The target was a DUF3887 domain-containing protein.

Target sequence (its residues carry no prefix): MKHWVLIGIVTSLLLTGCQEQGSVNLSEAERFIDRMQSGEFKEAAEQISVDLKAHISPELIEDAWVTANERYGNVLQYDYVNTKFEDGFETIYFHGTVTDMQRLVSVSFNEQDDVIGFHFTHEE

Starting antibody Fv (heavy chain H:, light chain L:, each numbered sequentially): VH: EVQLVESGGGLVQPGRSLTLSCGASGFTFILSNMHWVRQAPGKGLEWVSGISSVIQTKGYADSVKGRFIISRDNAKNSLYLHMRSLTAEDTALYYCAKELYPFFVSGFELAYWGQGTLVTVSS VL: QSVLTQPPSVSAAPGQKVAISCSGSTSNIRVHEVSWYQQFPGTAPKLLLYDNSKRPSGIPDRFSGSKSGTSATLGITGLQTGDEAVYFCSTPEYPGFKVLFGGGTKLTVL

Every structure and every change in binding described here was a computational prediction, and none was checked by experiment.

## Mutant 1

The starting design took two mutations, S to T at position H:52 and V to I at position H:105. By the model, the mutant was more likely to bind, and it became the working design. In CDR-H3, H:V105 had rested on the helical residues A64 and T67, whereas isoleucine reached along the helix to T67, A68 and Y72. H:52, in CDR-H2, had no stable contact in either form, so the extra nonpolar reach seemed the likelier cause, though this mutant did not separate the two.

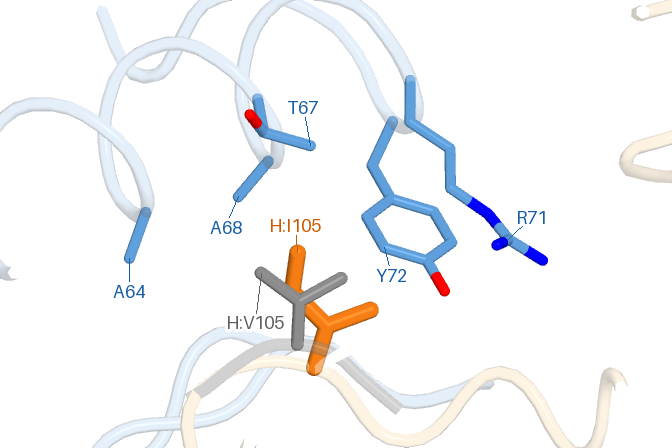
V to I at H:105, with the old side chain gray, the new one orange and target residues A64, T67, A68, R71 and Y72 blue. Dashes in these pictures mark polar contacts in a single prediction; a bond that most other predictions lack is treated as absent in the text.

## Mutant 2

This mutant combined F to L at position H:103, F to W at H:104, I to V at H:105 and H to Y at L:32. Its predicted chance of binding was about the same, and the working design stayed. In a shifted pose, H:L103 left I116 and G117 for L60, H:W104 spread toward F32, M36 and I48, and H:V105 lost Y72. L:32 only grazed H122 either way. Gains and losses may have cancelled.

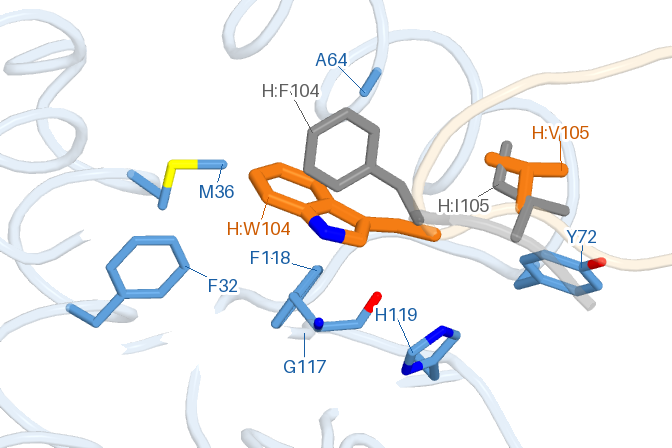
F to W at H:104 and I to V at H:105, with target F32, M36, A64, Y72 and F118.

## Mutant 3

The mutations were I to K at position H:55, I to Q at H:105, E to D at H:109 and D to Y at L:51. The model found this mutant far less likely to bind, and it was dropped. It could not be placed reliably, leaving only the old contacts to reason from. H:E109 and L:D51 had both formed salt bridges with R71. Shortening one acid, removing the other and making H:105 polar may together have undermined the hold on that helix.

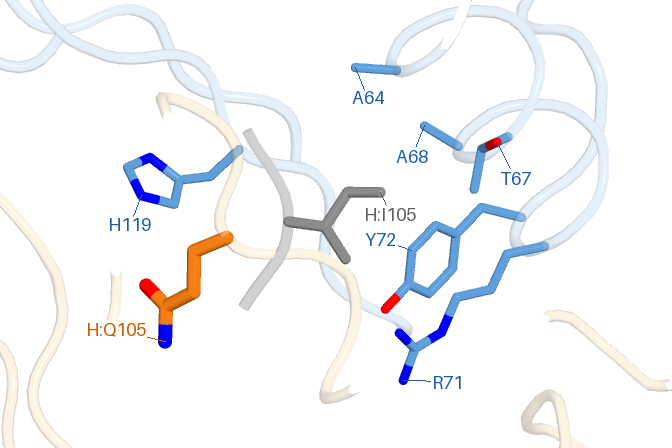
I to Q at H:105, with target T67, A68, R71 and Y72.

## Mutant 4

F to L at position H:103 was now made alone. Binding became far more likely in the model, giving a new working design. Phenylalanine had lain against I56, I116 and G117, with a backbone hydrogen bond to H119. Leucine kept I56 and turned to the helical L60 and A64. As the pose shifted, neighbouring H:F104 gained M36 and W65, suggesting that the smaller side chain let this ring settle further into a hydrophobic pocket.

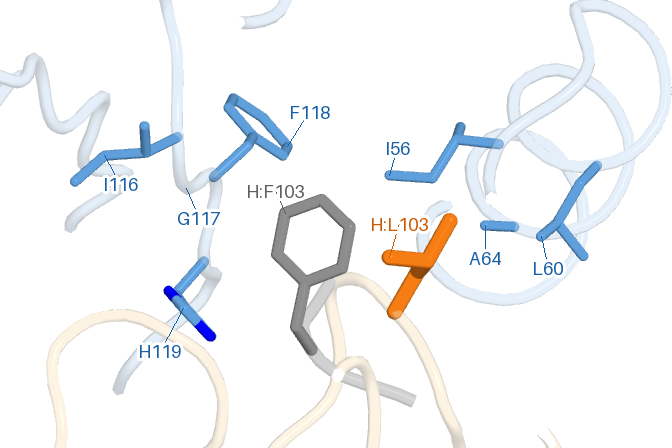
F to L at H:103, with target I56, L60, A64, I116 and G117.

## Mutant 5

Next came I to L at position H:55, F to W at H:104, G to Q at L:96 and F to Y at L:97. The mutant was predicted to be much less likely to bind and was set aside. H:W104 exchanged M36, A64 and W65 for I48, G117 and H119, and in the altered pose H:I105 lost A68, R71 and Y72. H:L55 kept F89 and added I116, while neither light-chain position made lasting contact. Displacement of CDR-H3 was a plausible cause, but no single mutation could be blamed.

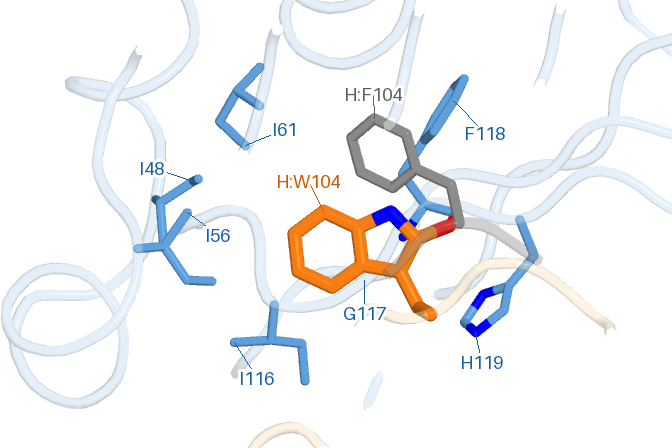
F to W at H:104, with target I48, I61, G117, F118 and H119.

## Mutant 6

This mutant carried I to R at position H:30, Y to R at H:101, P to L at L:95 and F to G at L:97. By the model it was far less likely to bind, so none was kept. No dependable pose emerged. H:I30 had covered L52 and H55, and H:Y101 had leaned on T67. Arginine is costly to bury at such sites, and at H:101 it might also have been repelled by nearby R71.

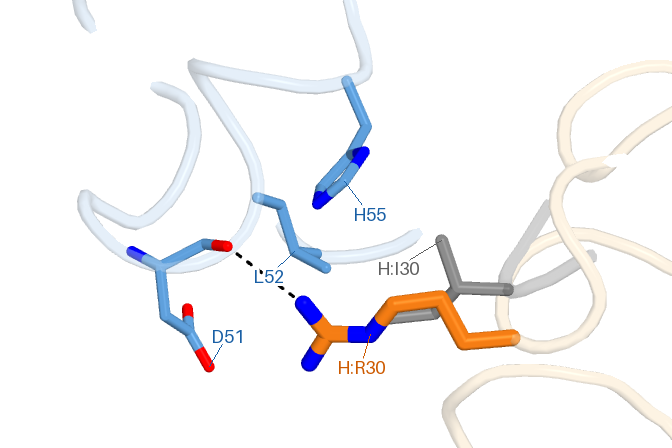
I to R at H:30, with target D51, L52 and H55.

## Mutant 7

F to W at position H:104 was tested by itself. It lowered the predicted likelihood of binding, and phenylalanine stayed. H:F104 had sat among M36, I61, A64, W65 and F118, its backbone hydrogen-bonded to that of F120. Tryptophan lay only against G117 and F118, and the shifted pose took H:I105 off R71 and Y72. The indole appeared too bulky to take the phenyl ring's place without moving the loop.

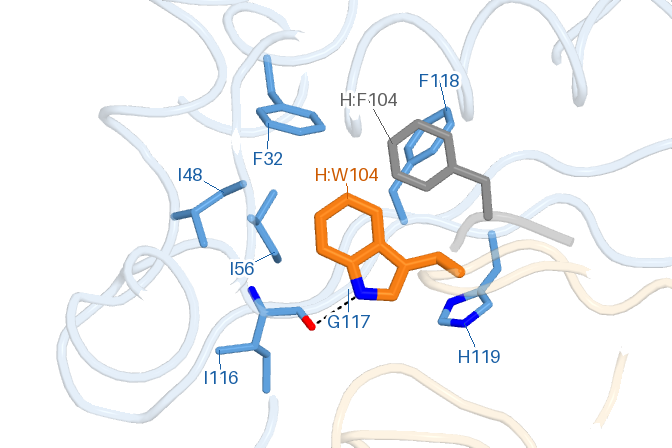
F to W at H:104, with target F32, I48, G117 and F118.

## Mutant 8

Here the mutations were L to F at position H:103, I to V at H:105, S to P at H:106 and G to E at L:96. Modelled binding became much less likely, and the working design stood. H:F103 returned to I116 and G117, H:V105 retreated to A64 and T67, and H:F104 lost M36, I61 and W65. In the new pose H:P106 met A68, Y72 and F120, and L:R30 formed a salt bridge with E124, but these apparently could not replace the lost hydrophobic packing.

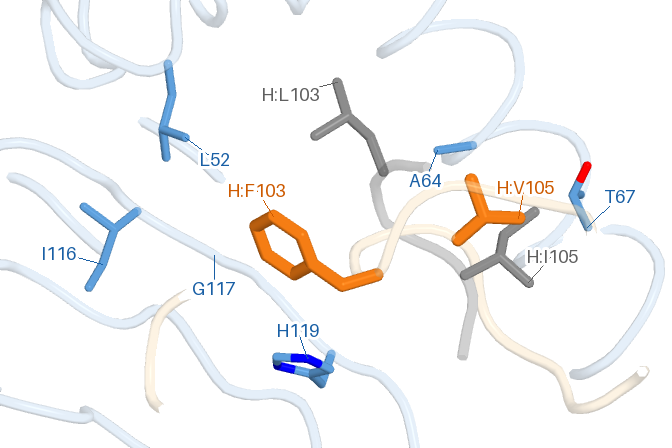
L to F at H:103 and I to V at H:105, with the old binder overlaid on the new pose beside target A64, T67, I116 and G117.

## Mutant 9

This mutant brought together I to K at position H:55, S to D at H:106, V to I at L:31 and Y to T at L:94. The model judged it more likely to bind, and all four entered the working design. H:K55 still lay against F89 and added a hydrogen bond to T91, which suited lysine's aliphatic stem and polar tip. H:D106 and L:I31 only brushed the target, and L:T94 gave up the tyrosine's contact with target residue H3. The hydrogen bond was the most visible gain, though its contribution was not isolated.

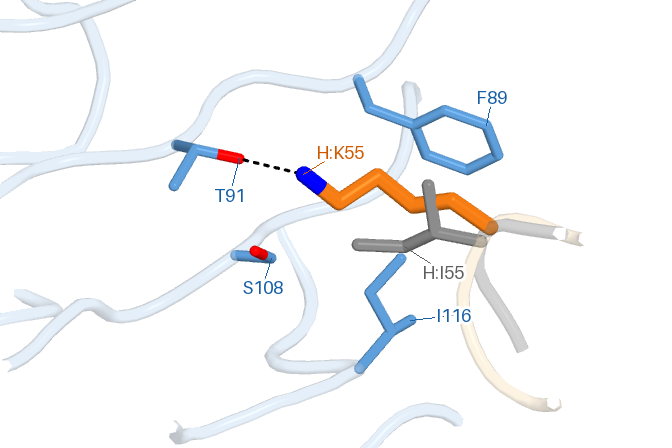
I to K at H:55, with target F89, T91, S108 and I116.

## Mutant 10

The only mutation was D to I at position H:106. It left the design far less likely to bind, by the model, and was rejected. Aspartate had just skimmed Y72 and H119. Isoleucine settled against H119, but the pose moved, costing H:L103 its contacts with L60 and A64, and H:F104 its contact with M36. The new contact may have drawn the loop out of its seat.

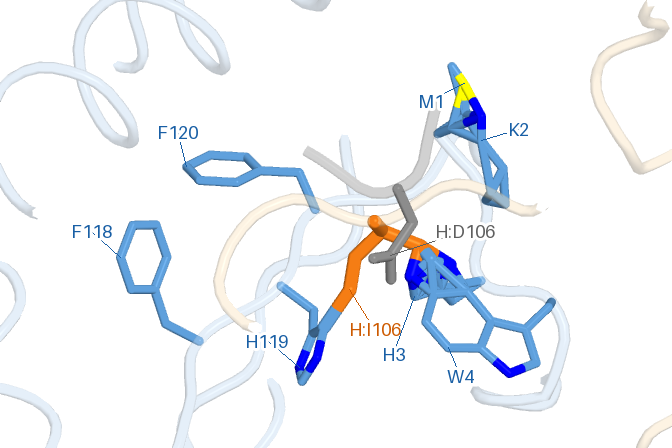
D to I at H:106, with target W4, F118, H119 and F120.

## Mutant 11

CDR-H2 received V to L at position H:54 and K to Y at H:55. The predicted likelihood of binding fell sharply, and neither was retained. H:54 moved from I116 to L52, while H:Y55 covered F89 and I116 without the hydrogen bond to T91. That loss, or the shift in pose that came with two bulkier neighbours, could have been responsible.

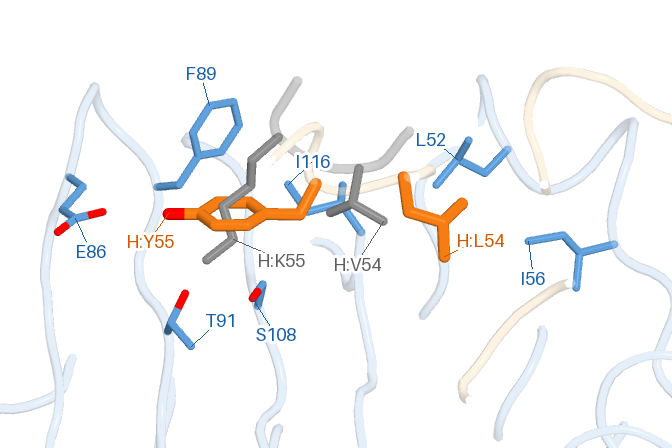
V to L at H:54 and K to Y at H:55, with target L52, F89, T91 and I116.

## Mutant 12

P to G at position L:95 was made in CDR-L3. The mutant was about as likely to bind as the working design, by the model, and was not adopted. Neither residue engaged the target consistently, so proline's stiffness here seemed to matter little.

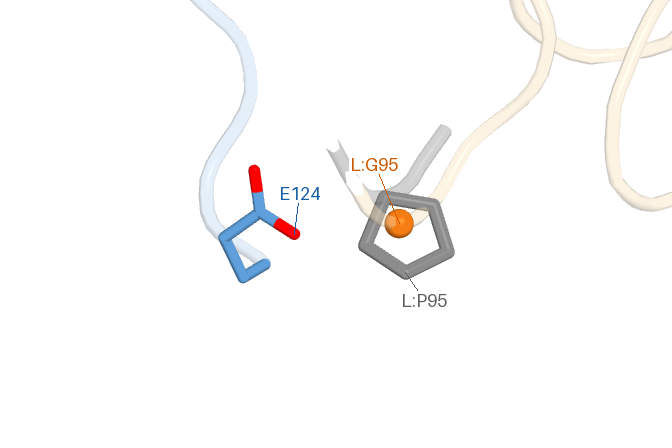
P to G at L:95, with target E124.

## Mutant 13

G to S at position H:107 was paired with G to E at L:96. The computed chance of binding hardly moved, and both glycines stayed. H:107 grazed R71 before and after, and L:96 lost only a glancing contact with E124, consistent with both lying at the rim of the interface.

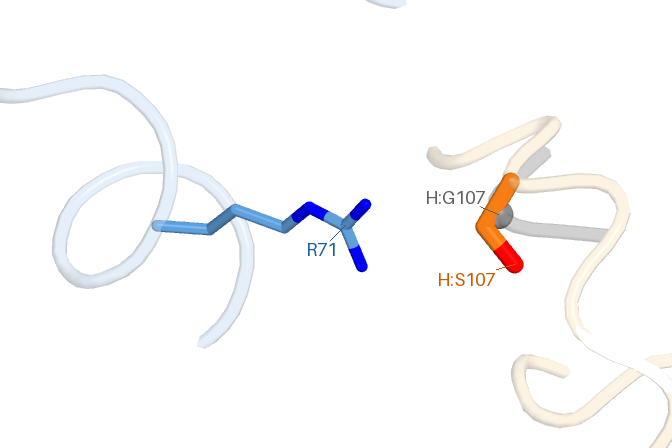
G to S at H:107, with target R71.

## Mutant 14

This mutant changed Y to L at position H:101. The model made it far less likely to bind, so tyrosine remained. Both side chains rested on T67, so the direct contact did not explain the result. Elsewhere L:H32 gained H122, but L:E33 lost its salt bridge to R71. The aromatic ring may have helped hold the charged groups around R71 in place.

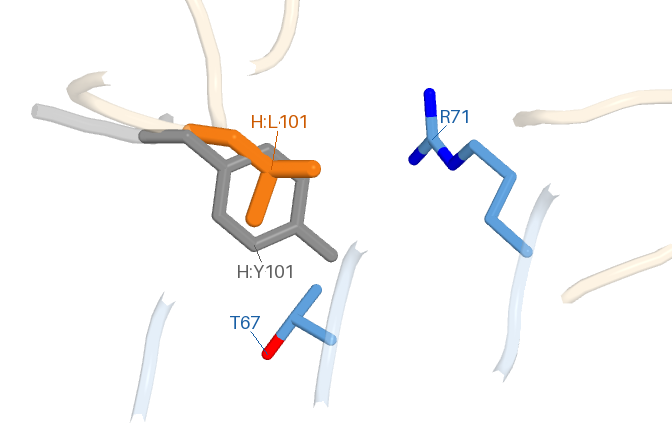
Y to L at H:101, with target T67 and R71.

## Mutant 15

I to V at position H:105 restored the original residue. Binding was predicted to be much less likely, and isoleucine was kept. It had spanned T67, A68, R71 and Y72, whereas valine reached only A64 and T67. This isolated the value of a single methylene group and supported the reading of the first mutant.

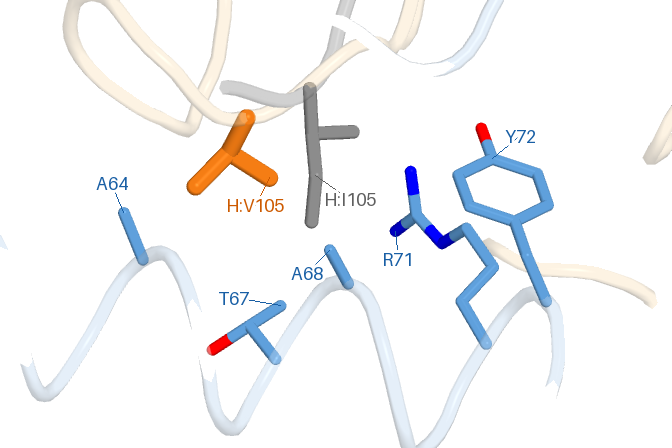
I to V at H:105, with target A64, T67, A68, R71 and Y72.

## Mutant 16

The light chain took E to W at position L:33 and G to H at L:96. By the model, the mutant was less likely to bind, and it was not carried forward. L:E33 had formed salt bridges with R71 and R103. Tryptophan lay against both arginines and Y72, while L:H96 made no lasting contact. Although H:K55 gained I116 and L:H32 hydrogen-bonded to H122, the added contacts seemingly did not make up for the lost charge pairing.

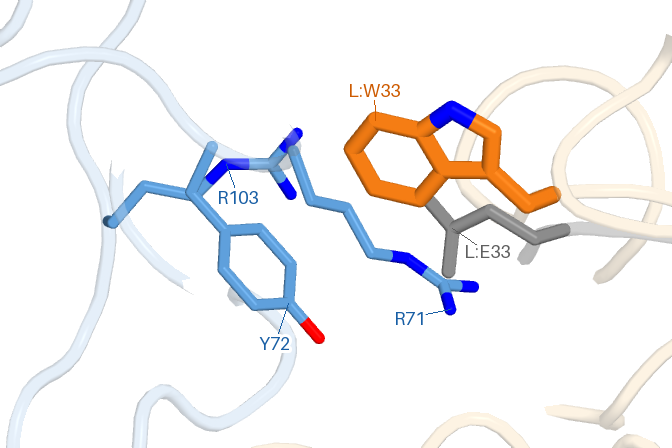
E to W at L:33, with target R71, Y72 and R103.

## What the predictions favored

The best design was mutant 9, which had a confidently modelled interface and was predicted to be far more likely to bind than the start. It differed from the start in carrying H:T52, H:K55, H:L103, H:I105, H:D106, L:I31 and L:T94.

Final sequence: VH: EVQLVESGGGLVQPGRSLTLSCGASGFTFILSNMHWVRQAPGKGLEWVSGITSVKQTKGYADSVKGRFIISRDNAKNSLYLHMRSLTAEDTALYYCAKELYPLFIDGFELAYWGQGTLVTVSS VL: QSVLTQPPSVSAAPGQKVAISCSGSTSNIRIHEVSWYQQFPGTAPKLLLYDNSKRPSGIPDRFSGSKSGTSATLGITGLQTGDEAVYFCSTPETPGFKVLFGGGTKLTVL

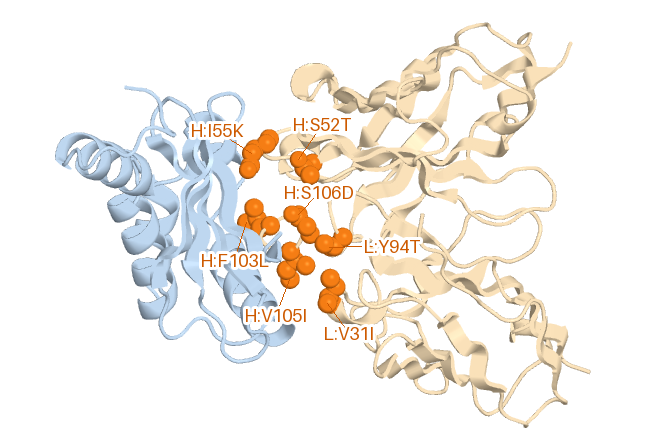
The whole final complex, with the target pale blue, the binder pale orange and side chains that differ from the start as orange spheres.

The predictions favored a closely sized hydrophobic tip on CDR-H3: leucine at H:103 against I56, L60 and A64, phenylalanine at H:104 among M36, I61, W65 and F118, and isoleucine at H:105 reaching A68 and Y72. Beside it they favored tyrosine at H:101 and acids at H:109, L:33 and L:51 around R71, although the acids were never tested singly. H:T28, H:I30 and H:L31 covered the patch around H55, and H:V54 met I116. Lysine at H:55, touching F89 and T91, belonged to a favorable combination.

The predictions disfavored larger side chains at H:103 or H:104, valine at H:105, leucine at H:101, isoleucine in place of the polar H:D106, and combinations that removed an acid from R71. H:107, L:95 and L:96 tolerated some change without benefit. New contacts tended not to help when they unseated the hydrophobic tip or cost a salt bridge.